A nanobody against a Roseibium SRPBCC domain-containing protein

The target, an SRPBCC domain-containing protein from Roseibium sp., has this sequence: MTLEKSVSIAVTSNAVFNALTSPQEIVKHFPFEAVTSDCREDGEITFQGAVNGVPFTDYGRITRFEPGKAFAYRYWSTNHGTERRPENELEVRYEIVAGQDQTHLKVVQDRISSPDYFDMMNTAWDHLLGALKQNLESRS

The starting nanobody is: EVQLVESGGGLVQTGDSLRLSCAASGSISDFLITAWFRQAPGKQRELVARVISDGDIGYADFAKVRFTISRDTAKQTVYLQMSSLRPEDTAVYYCAVLQGFSLYWGQGTQVTVSS

A model of the two together, with the target as the first chain:
Amino acid sequence: MTLEKSVSIAVTSNAVFNALTSPQEIVKHFPFEAVTSDCREDGEITFQGAVNGVPFTDYGRITRFEPGKAFAYRYWSTNHGTERRPENELEVRYEIVAGQDQTHLKVVQDRISSPDYFDMMNTAWDHLLGALKQNLESRS
Amino acid sequence: EVQLVESGGGLVQTGDSLRLSCAASGSISDFLITAWFRQAPGKQRELVARVISDGDIGYADFAKVRFTISRDTAKQTVYLQMSSLRPEDTAVYYCAVLQGFSLYWGQGTQVTVSS
């Protein structure tokens, strides 16, 4: 299953790209406590957090890293209840298009196998993209 | 380990009310989404109700009139108030939590509604 969402944000495409790719920015907009990233295609990225004090880690490999245009990664989580294998990985892709007065952001979450997970993430992405928009627009 | 403990299920009659509880081992205000699902025998598990961290609430169509989701942050508990219960509501009810990009499940509580 593939999930797709879009939002328009009244900031530059570089501001959107930095918000999605910089470890210090990601923790401001997404529910992670720490991020490490090689910040390059074929590099590693990890997302760390906790649920009720129980730590989790999402392990990723960056598949696209195009400043101001695109960011994508394949990932697997310690919480997925699967072995860490390529067939058990999910994918997140961001496409960024600069407009005249706003930036258009599209997110695609791919390789979802659970309808329950899809429904929960469909709601989650609406909230996360709305919060990202609000956070970035309030800076300027 | 994240622990979610459902309670309040049981055997009731058509027209009765029940309140289900889901106690979390930590702070429920930290969860991105908290939800109730149900699974009837031989059917796919389905969403009943969910609440987002900002307080926004959503219901499945069958639940909109008869069920209410709520949170008590002092008790770290989420509730599902069910009213006007019908035999079709017979299912195992599950508490679920989404945080980050990971979904966690409770063990479930059985609700059985007799004619």

Numbering runs sequentially along each chain, without an antibody scheme. All structures and outcomes here are computed, and none has been tested experimentally.

The binder's I33, L98 and L103 rest on the target's helical M120, while framework R45 forms a salt bridge with target D116. In CDR3, F101 reaches target F32, Y75, M121 and W125. Across the site, binder F31 and Y104 lie against target V51. This design is the first template, the best design so far, on which each variant is built.

1. What does S27P/A35T/I52L/F101N do? It ranks far worse, and no reliable pose emerges. Replacing binder F101 with a small polar residue plausibly forfeits its packing among the target's aromatic side chains, though any of the changes could contribute.

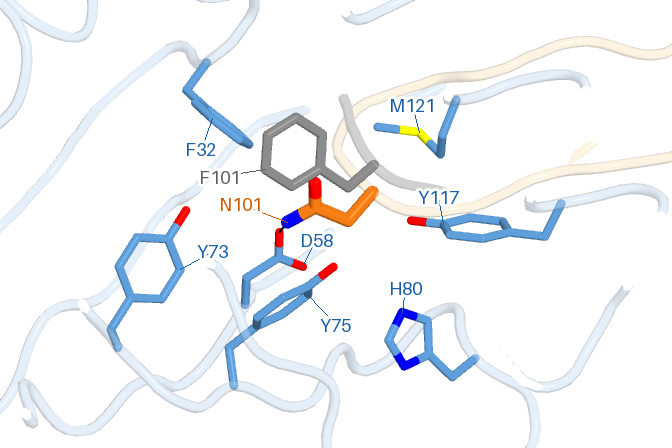
F101N near target F32, Y75 and M121, with the old side chain gray, the new one orange and target residues blue. Each close-up shows one of several predicted models, with close polar atoms joined by dashes; the text counts only contacts that most of the models share.

2. How does A35D/G100Y/F101R fare? It is predicted to bind better and becomes the template. Where glycine made only glancing contact, binder Y100 packs against target F30, P31, F32, M121, W125 and L128. R101 forms a salt bridge with target D58 and a hydrogen bond to Y73, both on strands. The pair seems to divide the work, with tyrosine covering hydrophobic surface and arginine reaching polar groups. Binder D35 touches target M120, as alanine did.

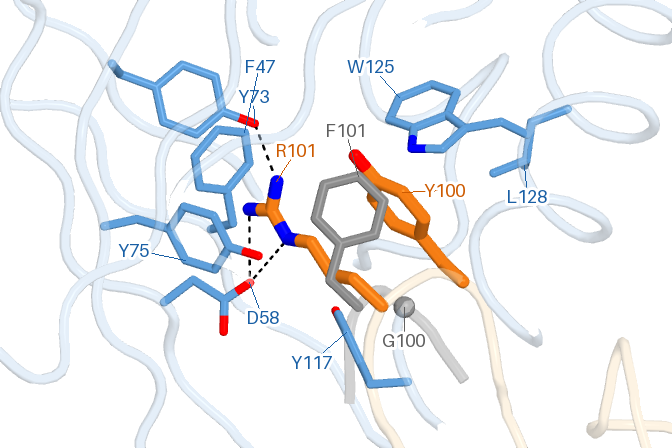
F101R and G100Y with target D58, Y73, W125 and L128.

3. What follows from S53N/Q99H? The calculation favors it, and both changes are carried forward. Binder H99 keeps glutamine's contacts with target P31 and V51 and adds F56, a reasonable partner for a flat ring. Position 53 has no lasting target contact either way, so histidine is the likelier contributor.

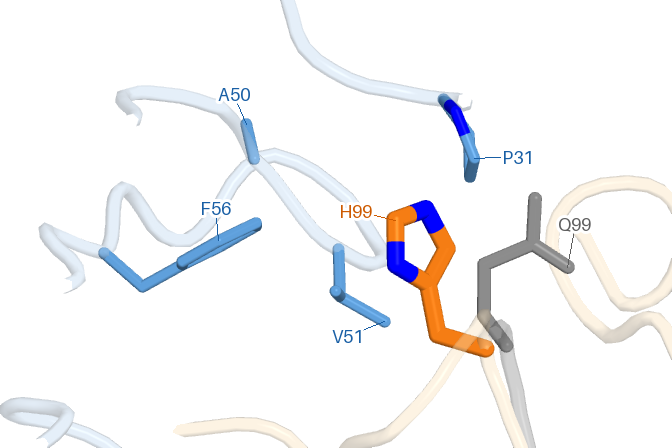
Q99H beside target P31, V51 and F56.

4. And F31L/R50Q/I52S/L103F? Predicted affinity is much lower. Binder L31 only grazes target V51 and N52, where phenylalanine packed, and CDR1 backbone hydrogen bonds to N52 disappear. In CDR2, neutral Q50 loses the template's salt bridge to target D119. Binder F103 gains contacts with target N79 and H80, apparently too little to compensate.

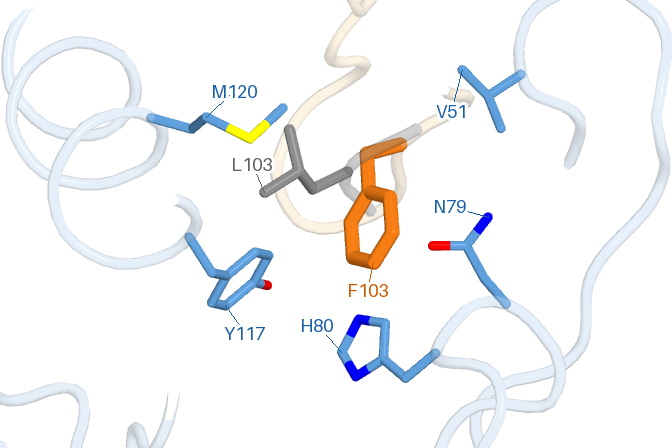
L103F with target N79, H80, Y117 and M120.

5. What happens with D35A/H99D/Y100G/R101F? It ranks worse. Binder G100 gives up tyrosine's broad packing, and F101 recovers some of that surface but cannot bond with target D58 or Y73. Binder D99 keeps only target V51. A35 removes a negative charge near target D119, yet any relief seems outweighed.

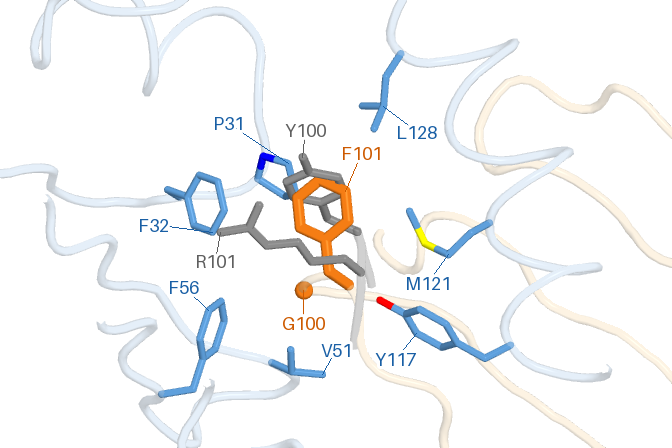
R101F and Y100G among target P31, F32, M121 and L128.

6. How about D35A/H99K/Y100G/R101F? The calculation strongly disfavors it. Again the binder loses the Y100 packing and the R101 salt bridge. Only position 99 differs from the previous variant, so lysine appears less suitable than aspartate in this background. The contacts do not clearly explain why, since K99 touches both target V51 and F56.

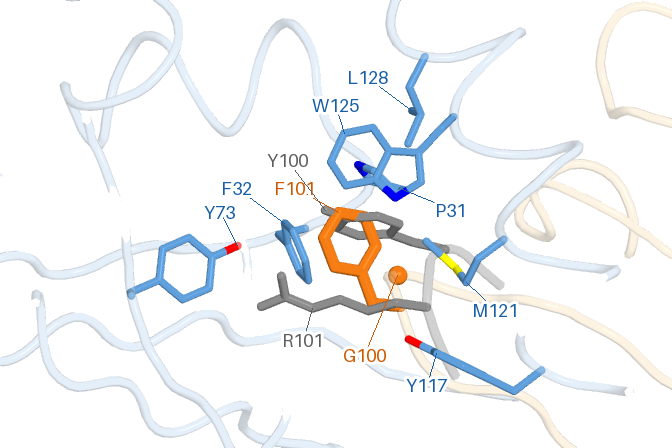
R101F and Y100G near target F32, Y73, M121 and W125.

7. Where does F31L/L98M/R101Y land? It is predicted to bind far worse, with no dependable pose. Tyrosine lacks the charge that binder R101 offers target D58. The other changes may also disturb binder F31's fit against target V51 and L98's against M120 and M121.

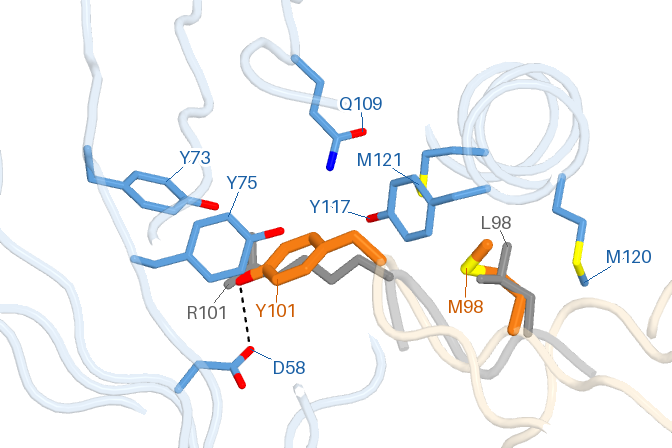
R101Y and L98M with target D58, Y73, M120 and M121.

8. What is the effect of S27D/D56E/R101K/L103N? Predicted affinity is lower. Binder K101 preserves the bonds to target D58 and Y73 but loses packing on Y73 and M121, suggesting that arginine supplies shape as well as charge. Binder N103 puts a polar amide against target Y117 and M120, while D27 and E56 leave their contacts unchanged.

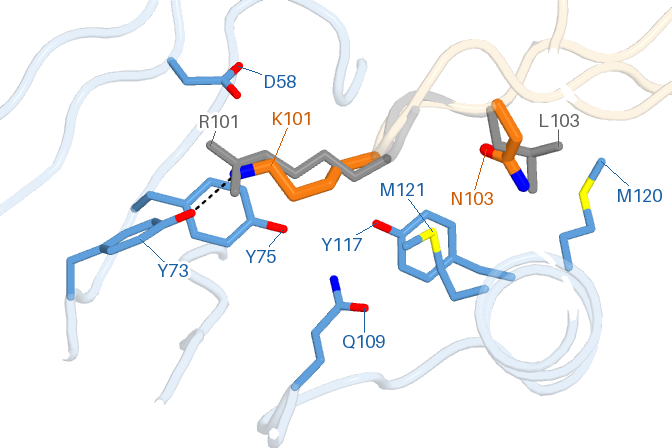
R101K and L103N near target D58, Y73, Y117 and M120.

9. How does D35E/R50K/L98I compare? It ranks far below the template. Binder K50 retains a hydrogen bond to target T123 but loses the D119 salt bridge, while E35 keeps a negative charge near D119, probably a poor combination. Binder I98 still touches target M120 and M121, though its branched shape may fit differently.

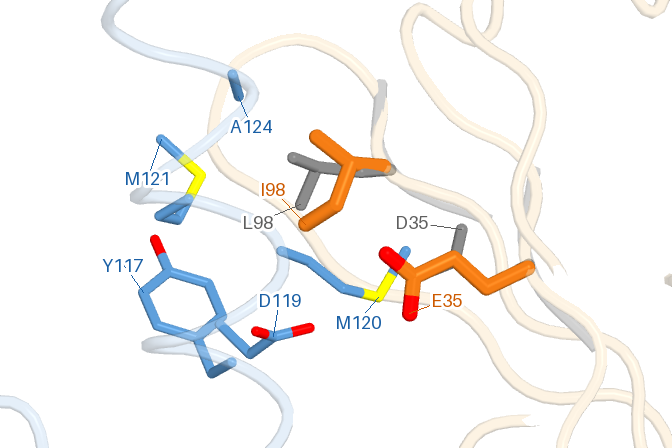
L98I and D35E beside target D119, M120 and M121.

10. What comes of S27G/F31L/L32T/R50L? The set is predicted to be strongly deleterious, and the pose shifts. Binder L31 leaves target V51 and N52, and T32 loses leucine's packing on A124 and L128. Binder L50, unable to bond with target D119 or T123, ends up against A131. Weakening both CDR1 and CDR2 may let the nanobody slide.

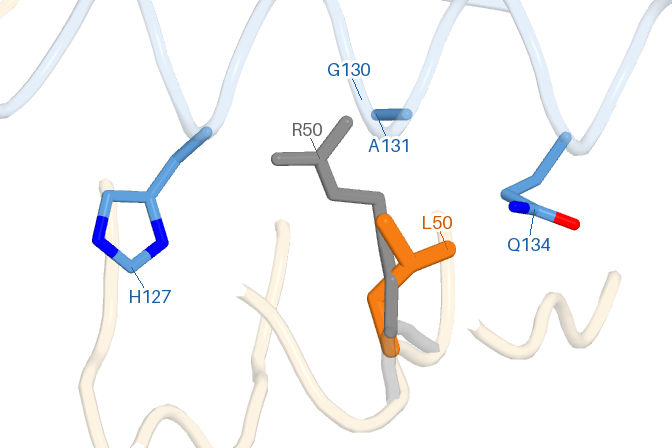
R50L near target H127, A131 and Q134, with the old binder laid onto the new pose.

11. And I52A/H99L/R101F? This variant is predicted to bind much worse. Binder F101 packs extensively, including on target F30, F32 and W125, but the bonds to D58 and Y73 are gone. Binder L99 loses target P31 and F56, while A52 still touches H127. Extra hydrophobic contact at 101 does not appear to repay these losses.

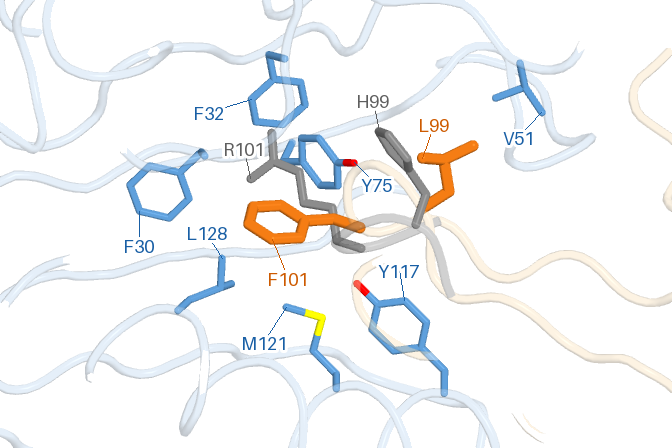
R101F and H99L with target F30, F32, V51 and Y75.

12. What does D30S/I33S/V97E bring? It is heavily disfavored by the calculation, which finds no convincing pose. In the template, binder D30 hydrogen bonds to target N52 and I33 packs on M120, T123 and A124. Serines may be too short for either role, and E97 adds charge at a position that skirted target M120.

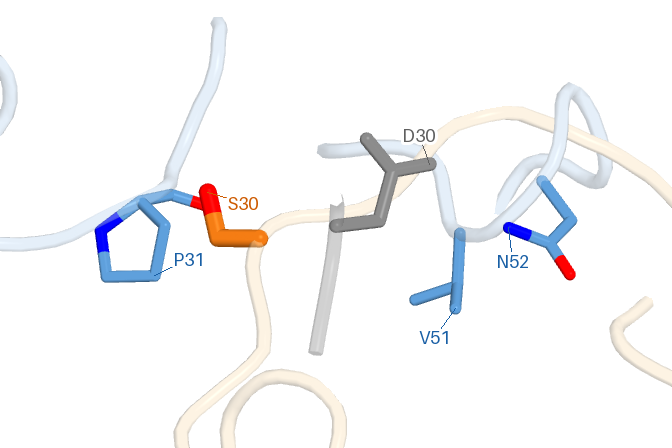
D30S near target P31, V51 and N52, with the variant laid onto the earlier pose.

13. How is S27T/R50K judged? It ranks worse. Binder T27 keeps its backbone hydrogen bond to target N52, although nearby D30 loses one. Binder K50 retains both the D119 salt bridge and the T123 hydrogen bond, but no longer packs on target T123. Arginine's broader tip may matter, though neither change is tested alone.

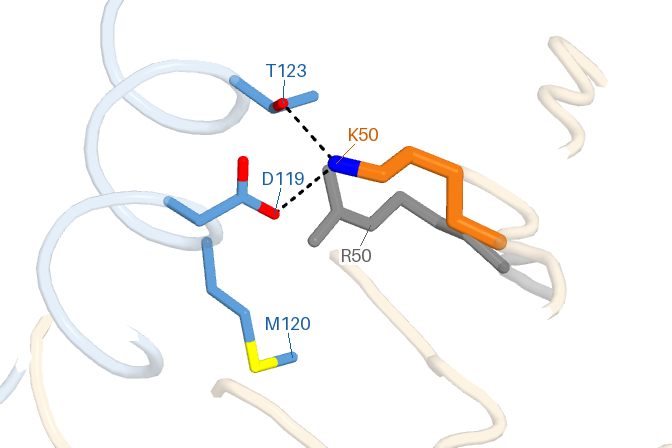
R50K with target D119, M120 and T123.

14. What about F31V/L32K/I33E? Predicted affinity falls sharply, and no trustworthy pose results. These CDR1 changes shrink the side chain on target V51 and introduce charges where the template meets M120, A124 and L128. That largely nonpolar helix face probably accommodates them poorly.

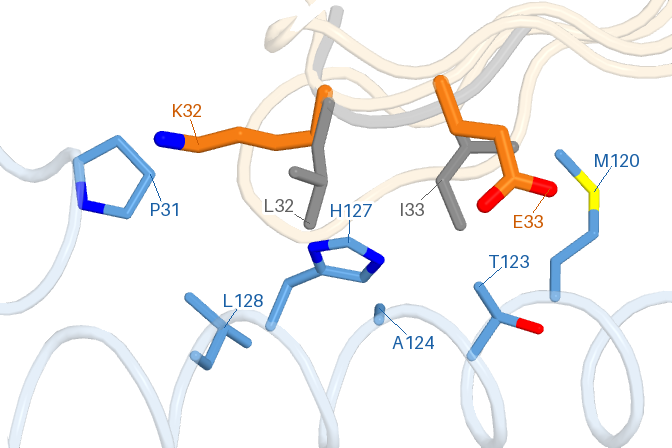
I33E and L32K near target M120, A124 and L128, with the variant laid onto the earlier pose.

15. How does T34M/D56N/S102A/L103V turn out? It is predicted to be beneficial and becomes the template. Binder V103 keeps leucine's contacts with target Y117 and M120, while A102 gives up a hydrogen bond to N79. Binder M34 makes no lasting target contact, and N56 only brushes H127. Binder D35 no longer sits close to target D119, which may ease repulsion, but the contacts offer no firm explanation.

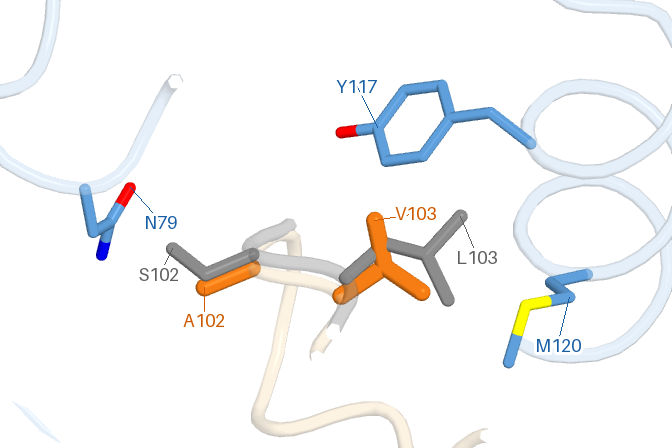
L103V and S102A beside target N79, Y117 and M120.

16. What results from L32V/I33S/D35E/D54S? It ranks far worse and adopts a different pose. Binder V32 moves from target A124 and H127 to P31, and S33 loses isoleucine's hold on the helix. Binder E35 now hydrogen bonds to target H127, and S54 grazes N135. The smaller CDR1 side chains probably no longer anchor the original orientation.

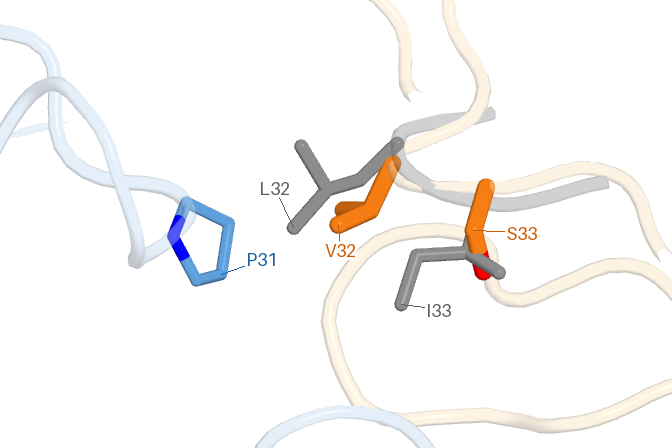
L32V and I33S near target P31, with the old binder laid onto the new pose.

The best design is variant 15, which has a confidently modelled interface and is predicted to bind far better than the start. It carries T34M/A35D/S53N/D56N/Q99H/G100Y/F101R/S102A/L103V, giving this sequence: EVQLVESGGGLVQTGDSLRLSCAASGSISDFLIMDWFRQAPGKQRELVARVINDGNIGYADFAKVRFTISRDTAKQTVYLQMSSLRPEDTAVYYCAVLHYRAVYWGQGTQVTVSS

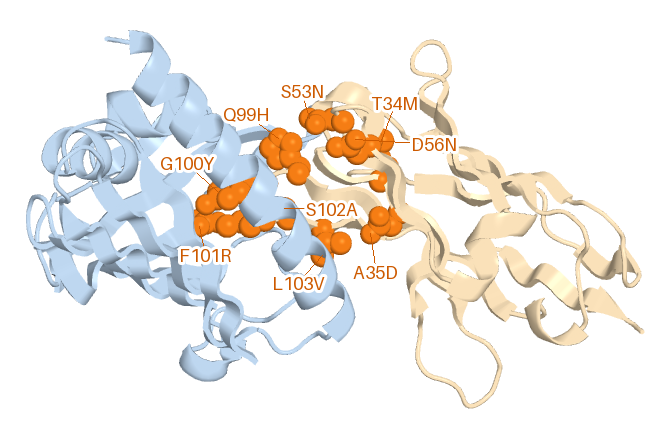
The final complex, with the target pale blue, the binder pale orange and side chains that differ from the start as orange spheres.

What does this target want from a binder? Because changes came in groups, individual preferences remain inferences. In CDR3, the predictions favor tyrosine at 100 against target F30, P31, F32, W125 and L128, with arginine at 101 reaching D58 and Y73. They also favor histidine at 99 and phenylalanine at 31 beside target V51, with the CDR1 hydrogen bonds to N52 intact.

Along the target helix, they favor aliphatic side chains at binder 32, 33, 98 and 103, and arginines at 45 and 50 for target D116 and D119. The changes to avoid, on these predictions, are shrinking or charging binder positions 31 to 33, removing the ring at 100, and replacing R50 or R101, even with lysine.